The starting design is a 63-residue minibinder with three helices, modelled against a C-terminal domain-containing allophanate hydrolase protein from Williamsia sp. D3.

Target sequence: MFVVGAHLRGQPLMGQLTDKGARWAGDAATAEAYRLVALDTEPAKPGLVRDELSGTSIRGELWALSPAALGEFLGELPSPMMLGPVQLSDGRWTVGFGCDHQSVGEAVPLTATHWLER

Starting design: SLNFSEEEIKTILEQALEIFEKAGVELPEGPDGESPLDAMKNFFLKNPEKFERFRKKFEAYLQ

In silico complex, binder last:
């Protein structure tokens, strides 16, 4: 699973992954087809929007979860957070943080390529 | 309300996993090489309250 914000190592929600037996699997980045956005929430939360024309590579982390842990985690996500397909820089597709389609129109585009550098 | 048939769980999981499969996502296998579907199904059979949360999140996504 690819994460970009509050679930990064050392960030406040990392425990939601570790409590389910998830294992950090390394630093990673998306394909050159994504923009980082700030969702209209308090506190602001990251989203990934696919943009093949103007997108860039967004840095984050991979976490290894069992299918059962993934199912449990998805059920616990508050709106507007949602998991979806994310393409990595090596061309593989993984489960990662997108955003609710309804929230994309209200999201603030960012120029940053990492949530913590925004 | 917290008693789901195996077929109910399987139907919802097939719909959810199809989204990832159509995009080409490689899902991890469960313990002992179980398919992702079987691993999730077996977990939710043992944990109906967690399946209810999953189902609600997924159905809200489809709205």
């Amino acid at each position: 699973m690819f994460v970009v914000g509050a679930h990064l190592r050392g960030q406040p929600l990392m425990g939601q992954l570790t409590d389910k037996g998830a294992r950090w699997a390394g630093d990673a980045a998306t394909a050159e087809a994504y923009r980082l956005v700030a969702l209209d929430t308090e506190p602001a939360k990251p989203g990934l929007v696919r943009d093949e024309l103007s997108g860039t590579s967004i840095r984050g982390e991979l976490w290894a979860l069992s299918p059962a842990a993934l199912g449990e985690f998805l059920g616990e996500l508050p709106s507007p957070m949602m998991l979806g397909p994310v393409q990595l820089s090596d061309g593989r597709w993984t489960v990662g943080f997108g955003c609710d389609h309804q929230s994309v129109g209200e999201a603030v585009p960012l120029t940053a390529t990492h949530w913590l550098e925004r | 309300s917290l008693n789901f048939s195996e077929e109910e769980i399987k139907t919802i999981l097939e719909q959810a996993l199809e989204i990832f499969e159509k995009a080409g996502v490689e899902l991890p296998e469960g313990p002992d090489g179980e398919s992702p579907l079987d691993a999730m199904k077996n977990f939710f059979l043992k944990n109906p309250e967690k399946f209810e949360r999953f189902r609600k999140k997924f159905e809200a996504y489809l709205q």

The binder's first helix and the following loop lie against target strands: F20 meets G84, P85 and V95, A23 meets P85, and V25 meets P85, W93 and T94. Its second and third helices cover the target helix running from P67 to G75, and the third reaches on to target loop residues L77, M81 and M82.

All structures and binding effects described here are computed, and none has been measured. Each mutant is compared with the parent sequence, the best design up to that point.

## Mutant 1

What does L27Y/F44Y do to the starting design?

Predicted binding is greatly reduced, and no reliable pose emerges. In the parent, binder L27 only grazes target L70 and V95, while F44 rests on target G71. Glycine has no side chain, so a ring can lie close to the helix backbone there. An added hydroxyl may be hard to accommodate, though the larger side chain at 27 could equally be responsible.

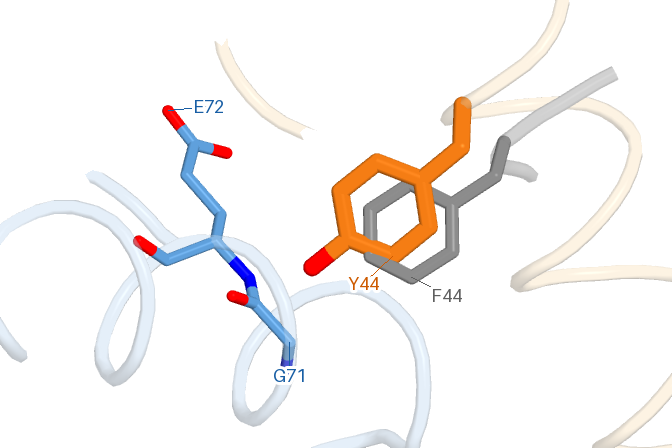
F44Y beside target G71 and E72, with the old side chain gray, the new one orange and target residues blue. The close-ups each come from a single predicted structure, whose polar contacts are dashed; the text follows the consensus of the predictions, so the two can differ.

## Mutant 2

How does F20V/F44L/K50R/F54Y compare with the parent sequence?

It ranks far lower, with no dependable placement on the target. Binder F20 covers the target strands, F44 covers G71, and F54 covers G71 and L74. Valine and leucine give up flat aromatic surface, and tyrosine brings a polar group to a nonpolar contact. Arginine keeps the charge that K50 pairs with target E72, so the ring changes seem likelier causes, but none is isolated.

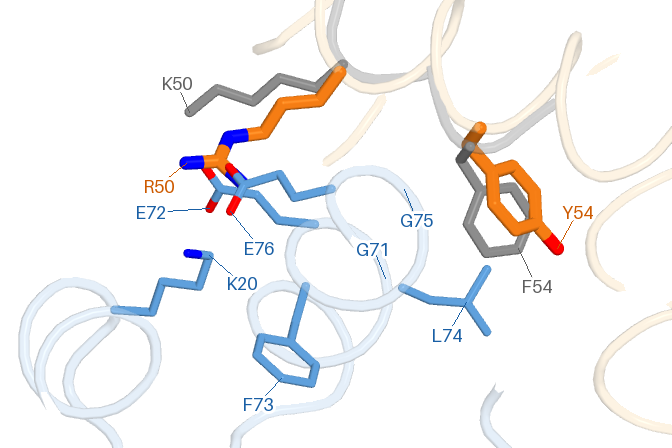
F54Y and K50R laid onto the parent's pose, near target K20 and the stretch from G71 to E76.

## Mutant 3

What follows from P28F/F43L/R53Y/K57F?

The combination is predicted to be strongly deleterious, and its pose is uncertain. In the parent, binder P28 touches target P67, F43 lies on A68 and E72, and R53 on G75. Binder K57 runs along target L74, L77 and M82 and hydrogen-bonds to the backbone of L77 and M81. Phenylalanine cannot make those bonds, one plausible cost among four replacements.

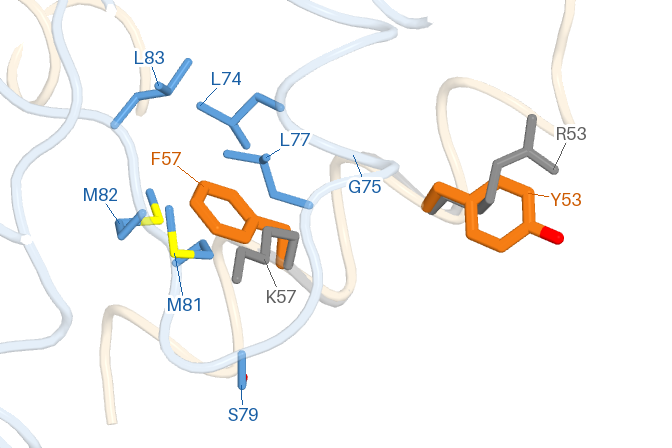
K57F and R53Y laid onto the parent's pose, near target L74, G75, L77, M81 and M82.

## Mutant 4

With P28V/K50H/R53Y/Y61F, where does the design rank?

It falls far below the parent, and no convincing complex forms in the model. Histidine is shorter than lysine and mostly uncharged, so it probably cannot keep binder K50's salt bridge to target E72. The other replacements alter the side chains that meet target P67, G75 and M82, and any of them may contribute.

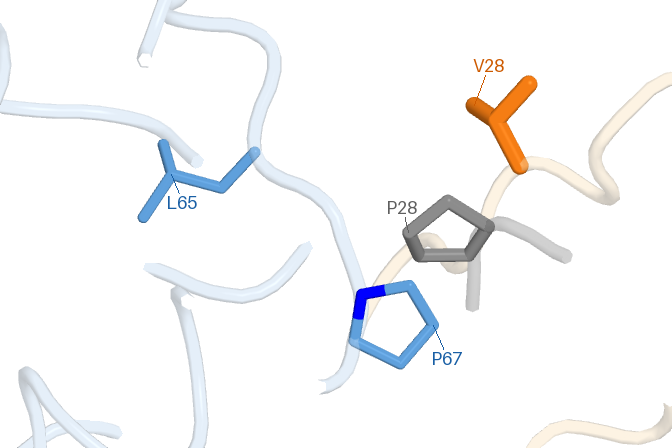
P28V laid onto the parent's pose, near target L65 and P67.

## Mutant 5

What is the effect of L27E/M40L?

Predicted binding is about unchanged, and the parent sequence stays. The pose does shift. Binder E27 now meets target S66, and L40 lies on A68, G71 and E72, whereas M40 lay on P67. Binder L17 picks up P67, and F20 leaves the strands for target L70 and L74. The new nonpolar contacts may roughly offset the lost ones.

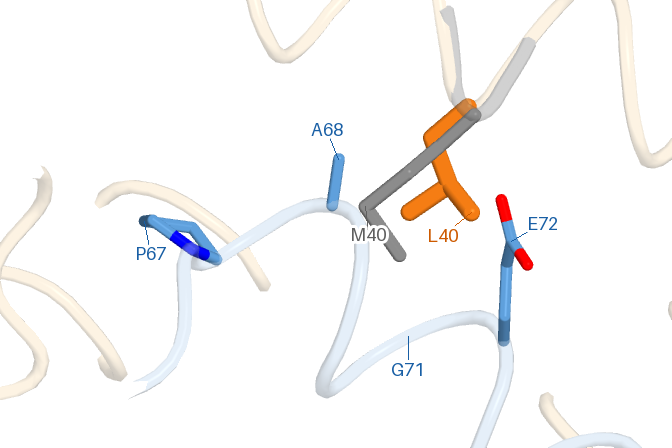
M40L with the old binder laid onto the new pose, near target P67, A68, G71 and E72.

## Mutant 6

Does D38E alter predicted binding?

The replacement is predicted to be neutral and is not kept. Position 38, in the binder's second helix, has no lasting contact with the target as either residue. Lengthening the side chain while keeping its charge apparently matters little.

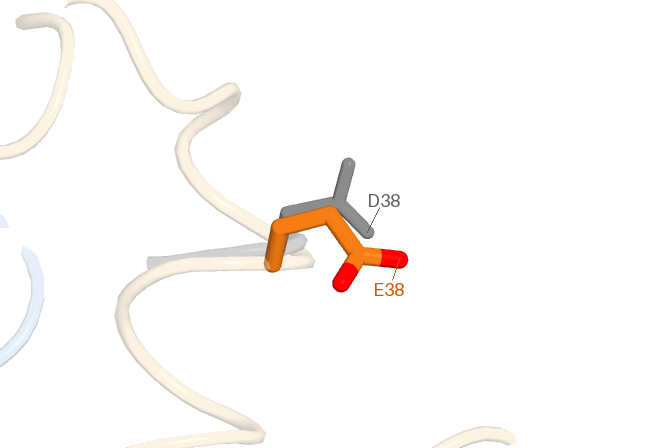
D38E, with no target residue near enough to be drawn.

## Mutant 7

How does F20T/M40V/F43M/R53Q fare?

It is predicted to impair binding severely, leaving no trustworthy pose. The parent's rings at 20 and 43 cover the target strands and target A68 and E72, respectively. Both rings go, and the side chains facing target P67 and G75 shorten. Threonine and valine also suit helices poorly, so both packing and binder structure may suffer.

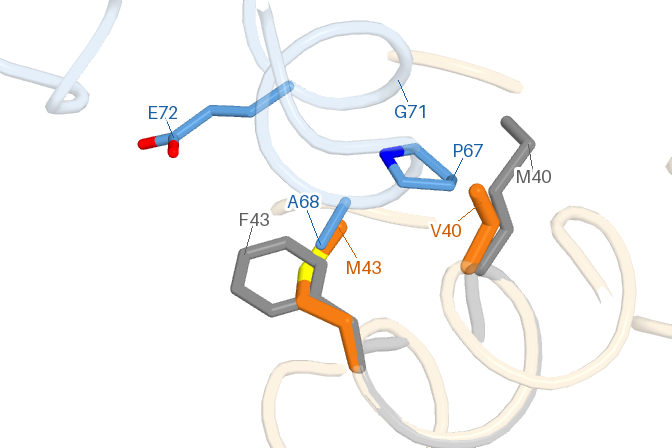
F43M and M40V laid onto the parent's pose, near target P67, A68, G71 and E72.

## Mutant 8

What happens with E29L/D32N in the binder's loop?

Predicted binding is improved, and this mutant becomes the parent sequence. Position 29 only brushes target P67 before and after, position 32 holds no contact, and binder P28 loses its contact with P67. These contacts do not explain the gain. Removing two negative charges may change the loop's behaviour, but that is conjecture.

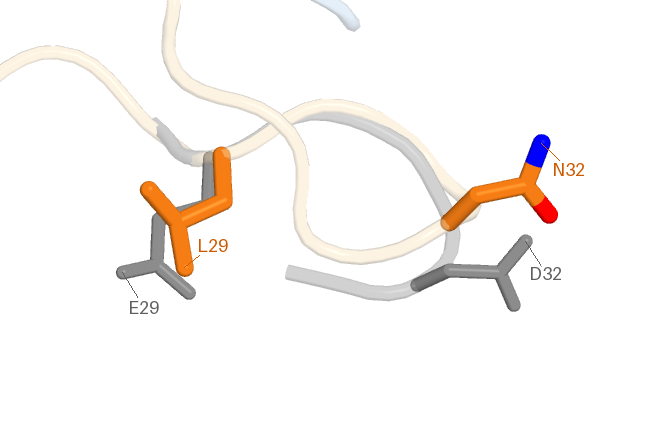
E29L and D32N, with no target residue near enough to be drawn.

## Mutant 9

What does M40L do alone on this parent?

The mutant ranks much lower and has no reliable pose. Binder M40 sits against target P67, and branched leucine may fit differently from flexible methionine. Yet leucine was tolerated alongside L27E in a shifted pose, so its effect seems to depend on the surrounding sequence.

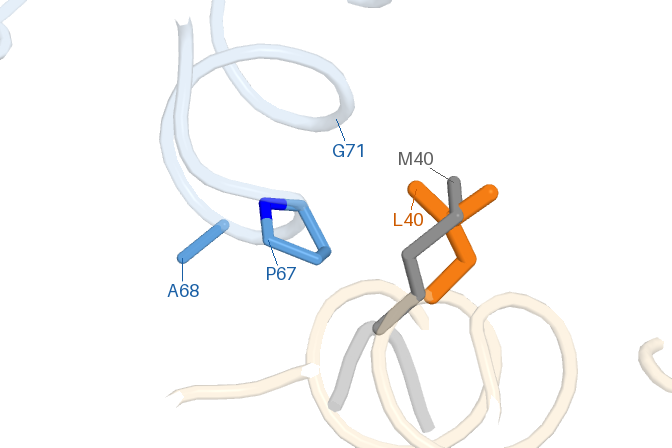
M40L near target P67, A68 and G71.

## Mutant 10

And what of E18A/M40L/K46E/F58L?

This set is predicted to be beneficial, and all four replacements pass into the parent sequence. Binder L40 rests on target P67 as methionine did, while P28 regains contact with P67 and P36 loses it. Positions 18, 46 and 58 make no persistent target contact, before or after. Since M40L alone was strongly deleterious, one or more of them presumably helps accommodate it, perhaps by adjusting the binder's own packing.

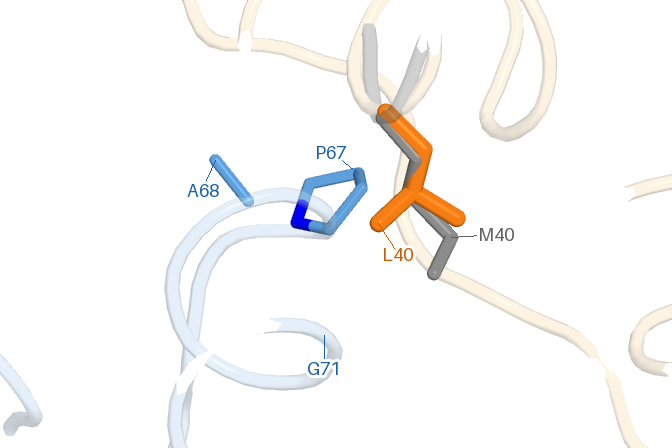
M40L, from the four-replacement mutant, near target P67, A68 and G71.

## Mutant 11

How does the complex respond to A39L?

Predicted binding drops sharply, and the binder has no well-defined placement. In the parent, A39 in the second helix sits directly against target P67. This single replacement suggests that the space suits a methyl group and is too tight for leucine.

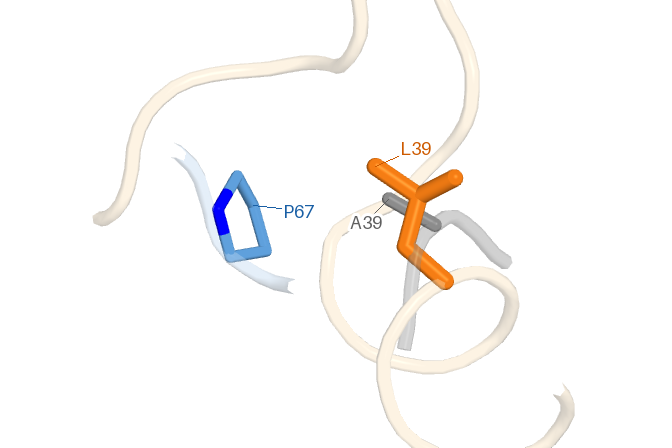
A39L beside target P67.

## Mutant 12

What results from V25Y/F43V?

The pair ranks far below the parent, without a credible pose. Binder V25 nestles against target P85, W93 and T94, where tyrosine may be too bulky. Valine at 43 would cover less of target A68 and E72 than phenylalanine does. Either change could account for the loss.

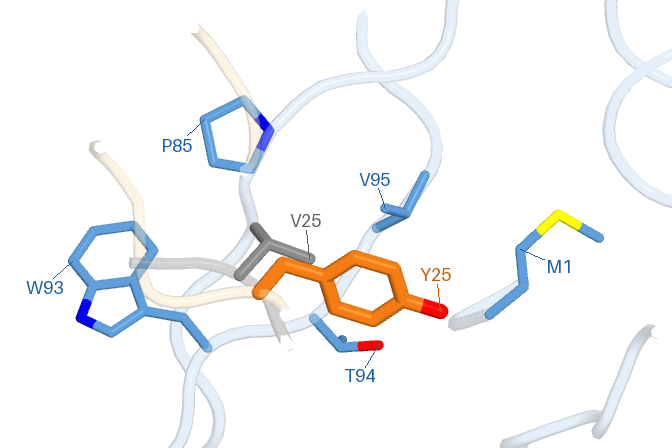
V25Y near target M1, P85, W93, T94 and V95.

## Mutant 13

Does L2P, near the binder's N-terminus, make a difference?

It is predicted to improve binding and is carried forward. Neither leucine nor proline holds a contact with the target, so the interface offers no explanation. Proline might stiffen the terminal loop.

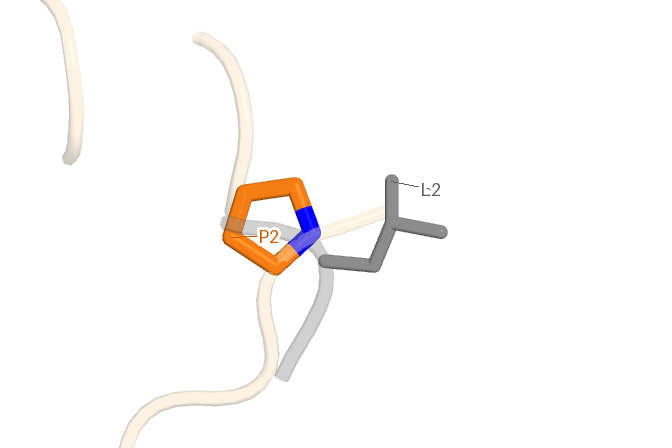
L2P, with no target residue near enough to be drawn.

## Mutant 14

How does T11E/D38E rank?

It is about level with the parent sequence, which is retained. These positions in the binder's first and second helices make no steady target contact in either version, and the added negative charge has no evident partner on the target.

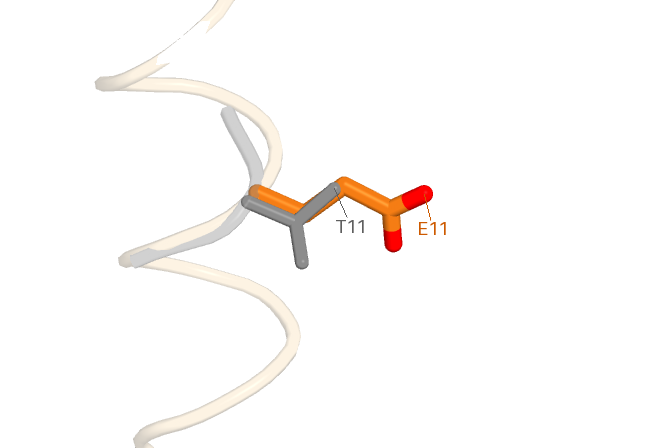
T11E, with no target residue near enough to be drawn.

## Mutant 15

What is predicted for F20Y/A23N/K57A/Y61L?

Predicted binding is heavily reduced, and the pose cannot be trusted. Binder Y20 and N23 would bring polar groups to the largely nonpolar patch around target P85. Alanine at 57 cannot supply lysine's hydrogen bonds to the target backbone, and leucine at 61 removes the ring lying on target M82. Their separate costs are unknown.

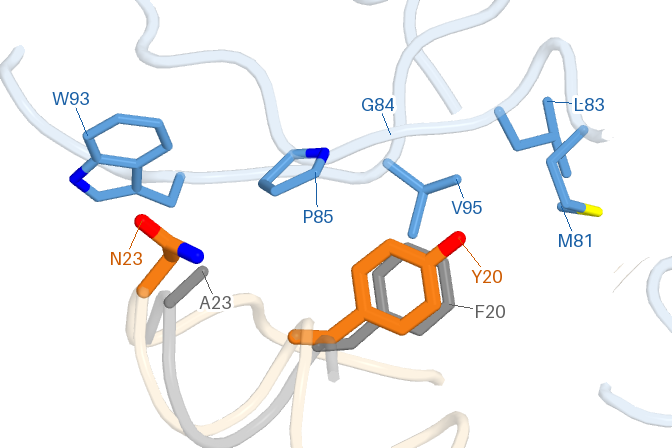
F20Y and A23N laid beside target M81, L83, G84, P85, W93 and V95.

## Mutant 16

What does D38E do on the current parent?

Predicted binding is again essentially unchanged, and the parent sequence stands. As on the starting design, neither acidic side chain engages the target.

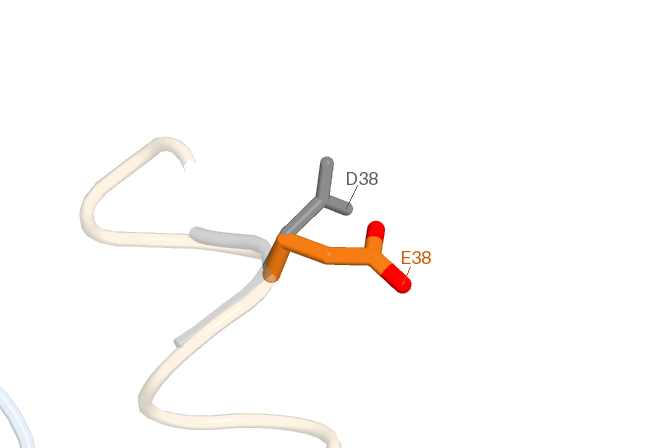
D38E on the current parent, with no target residue near enough to be drawn.

## The design and its target

The best design overall is mutant 13, carrying L2P/E18A/E29L/D32N/M40L/K46E/F58L. It ranks far above the start, and its interface is predicted with confidence.

Final design: SPNFSEEEIKTILEQALAIFEKAGVELPLGPNGESPLDALKNFFLENPEKFERFRKKLEAYLQ

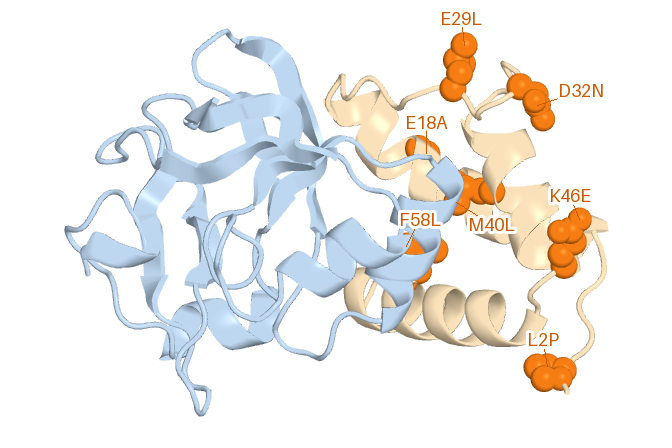
The final complex, with the target pale blue, the binder pale orange and side chains that differ from the start as orange spheres.

The predictions favor keeping the original interface, since the gains came with replacements mostly outside it. On the target strands, that means a nonpolar ring at binder position 20 and compact side chains at 23 and 25. Around target P67, it means proline at 28, small alanine at 39, and methionine or, in a suitable background, leucine at 40. Along the target helix, the favored design keeps phenylalanines at 43, 44 and 54, K50 paired with target E72, and R53 over G75. At the target loop, it keeps K57 for backbone hydrogen bonds and Y61 on M82.

The clearest things to avoid are leucine's bulk at 39 and M40L without accompanying changes. Mutants that removed interface rings, added hydroxyls to them or replaced the contacting lysines also ranked far lower, although those changes were only tried in combination.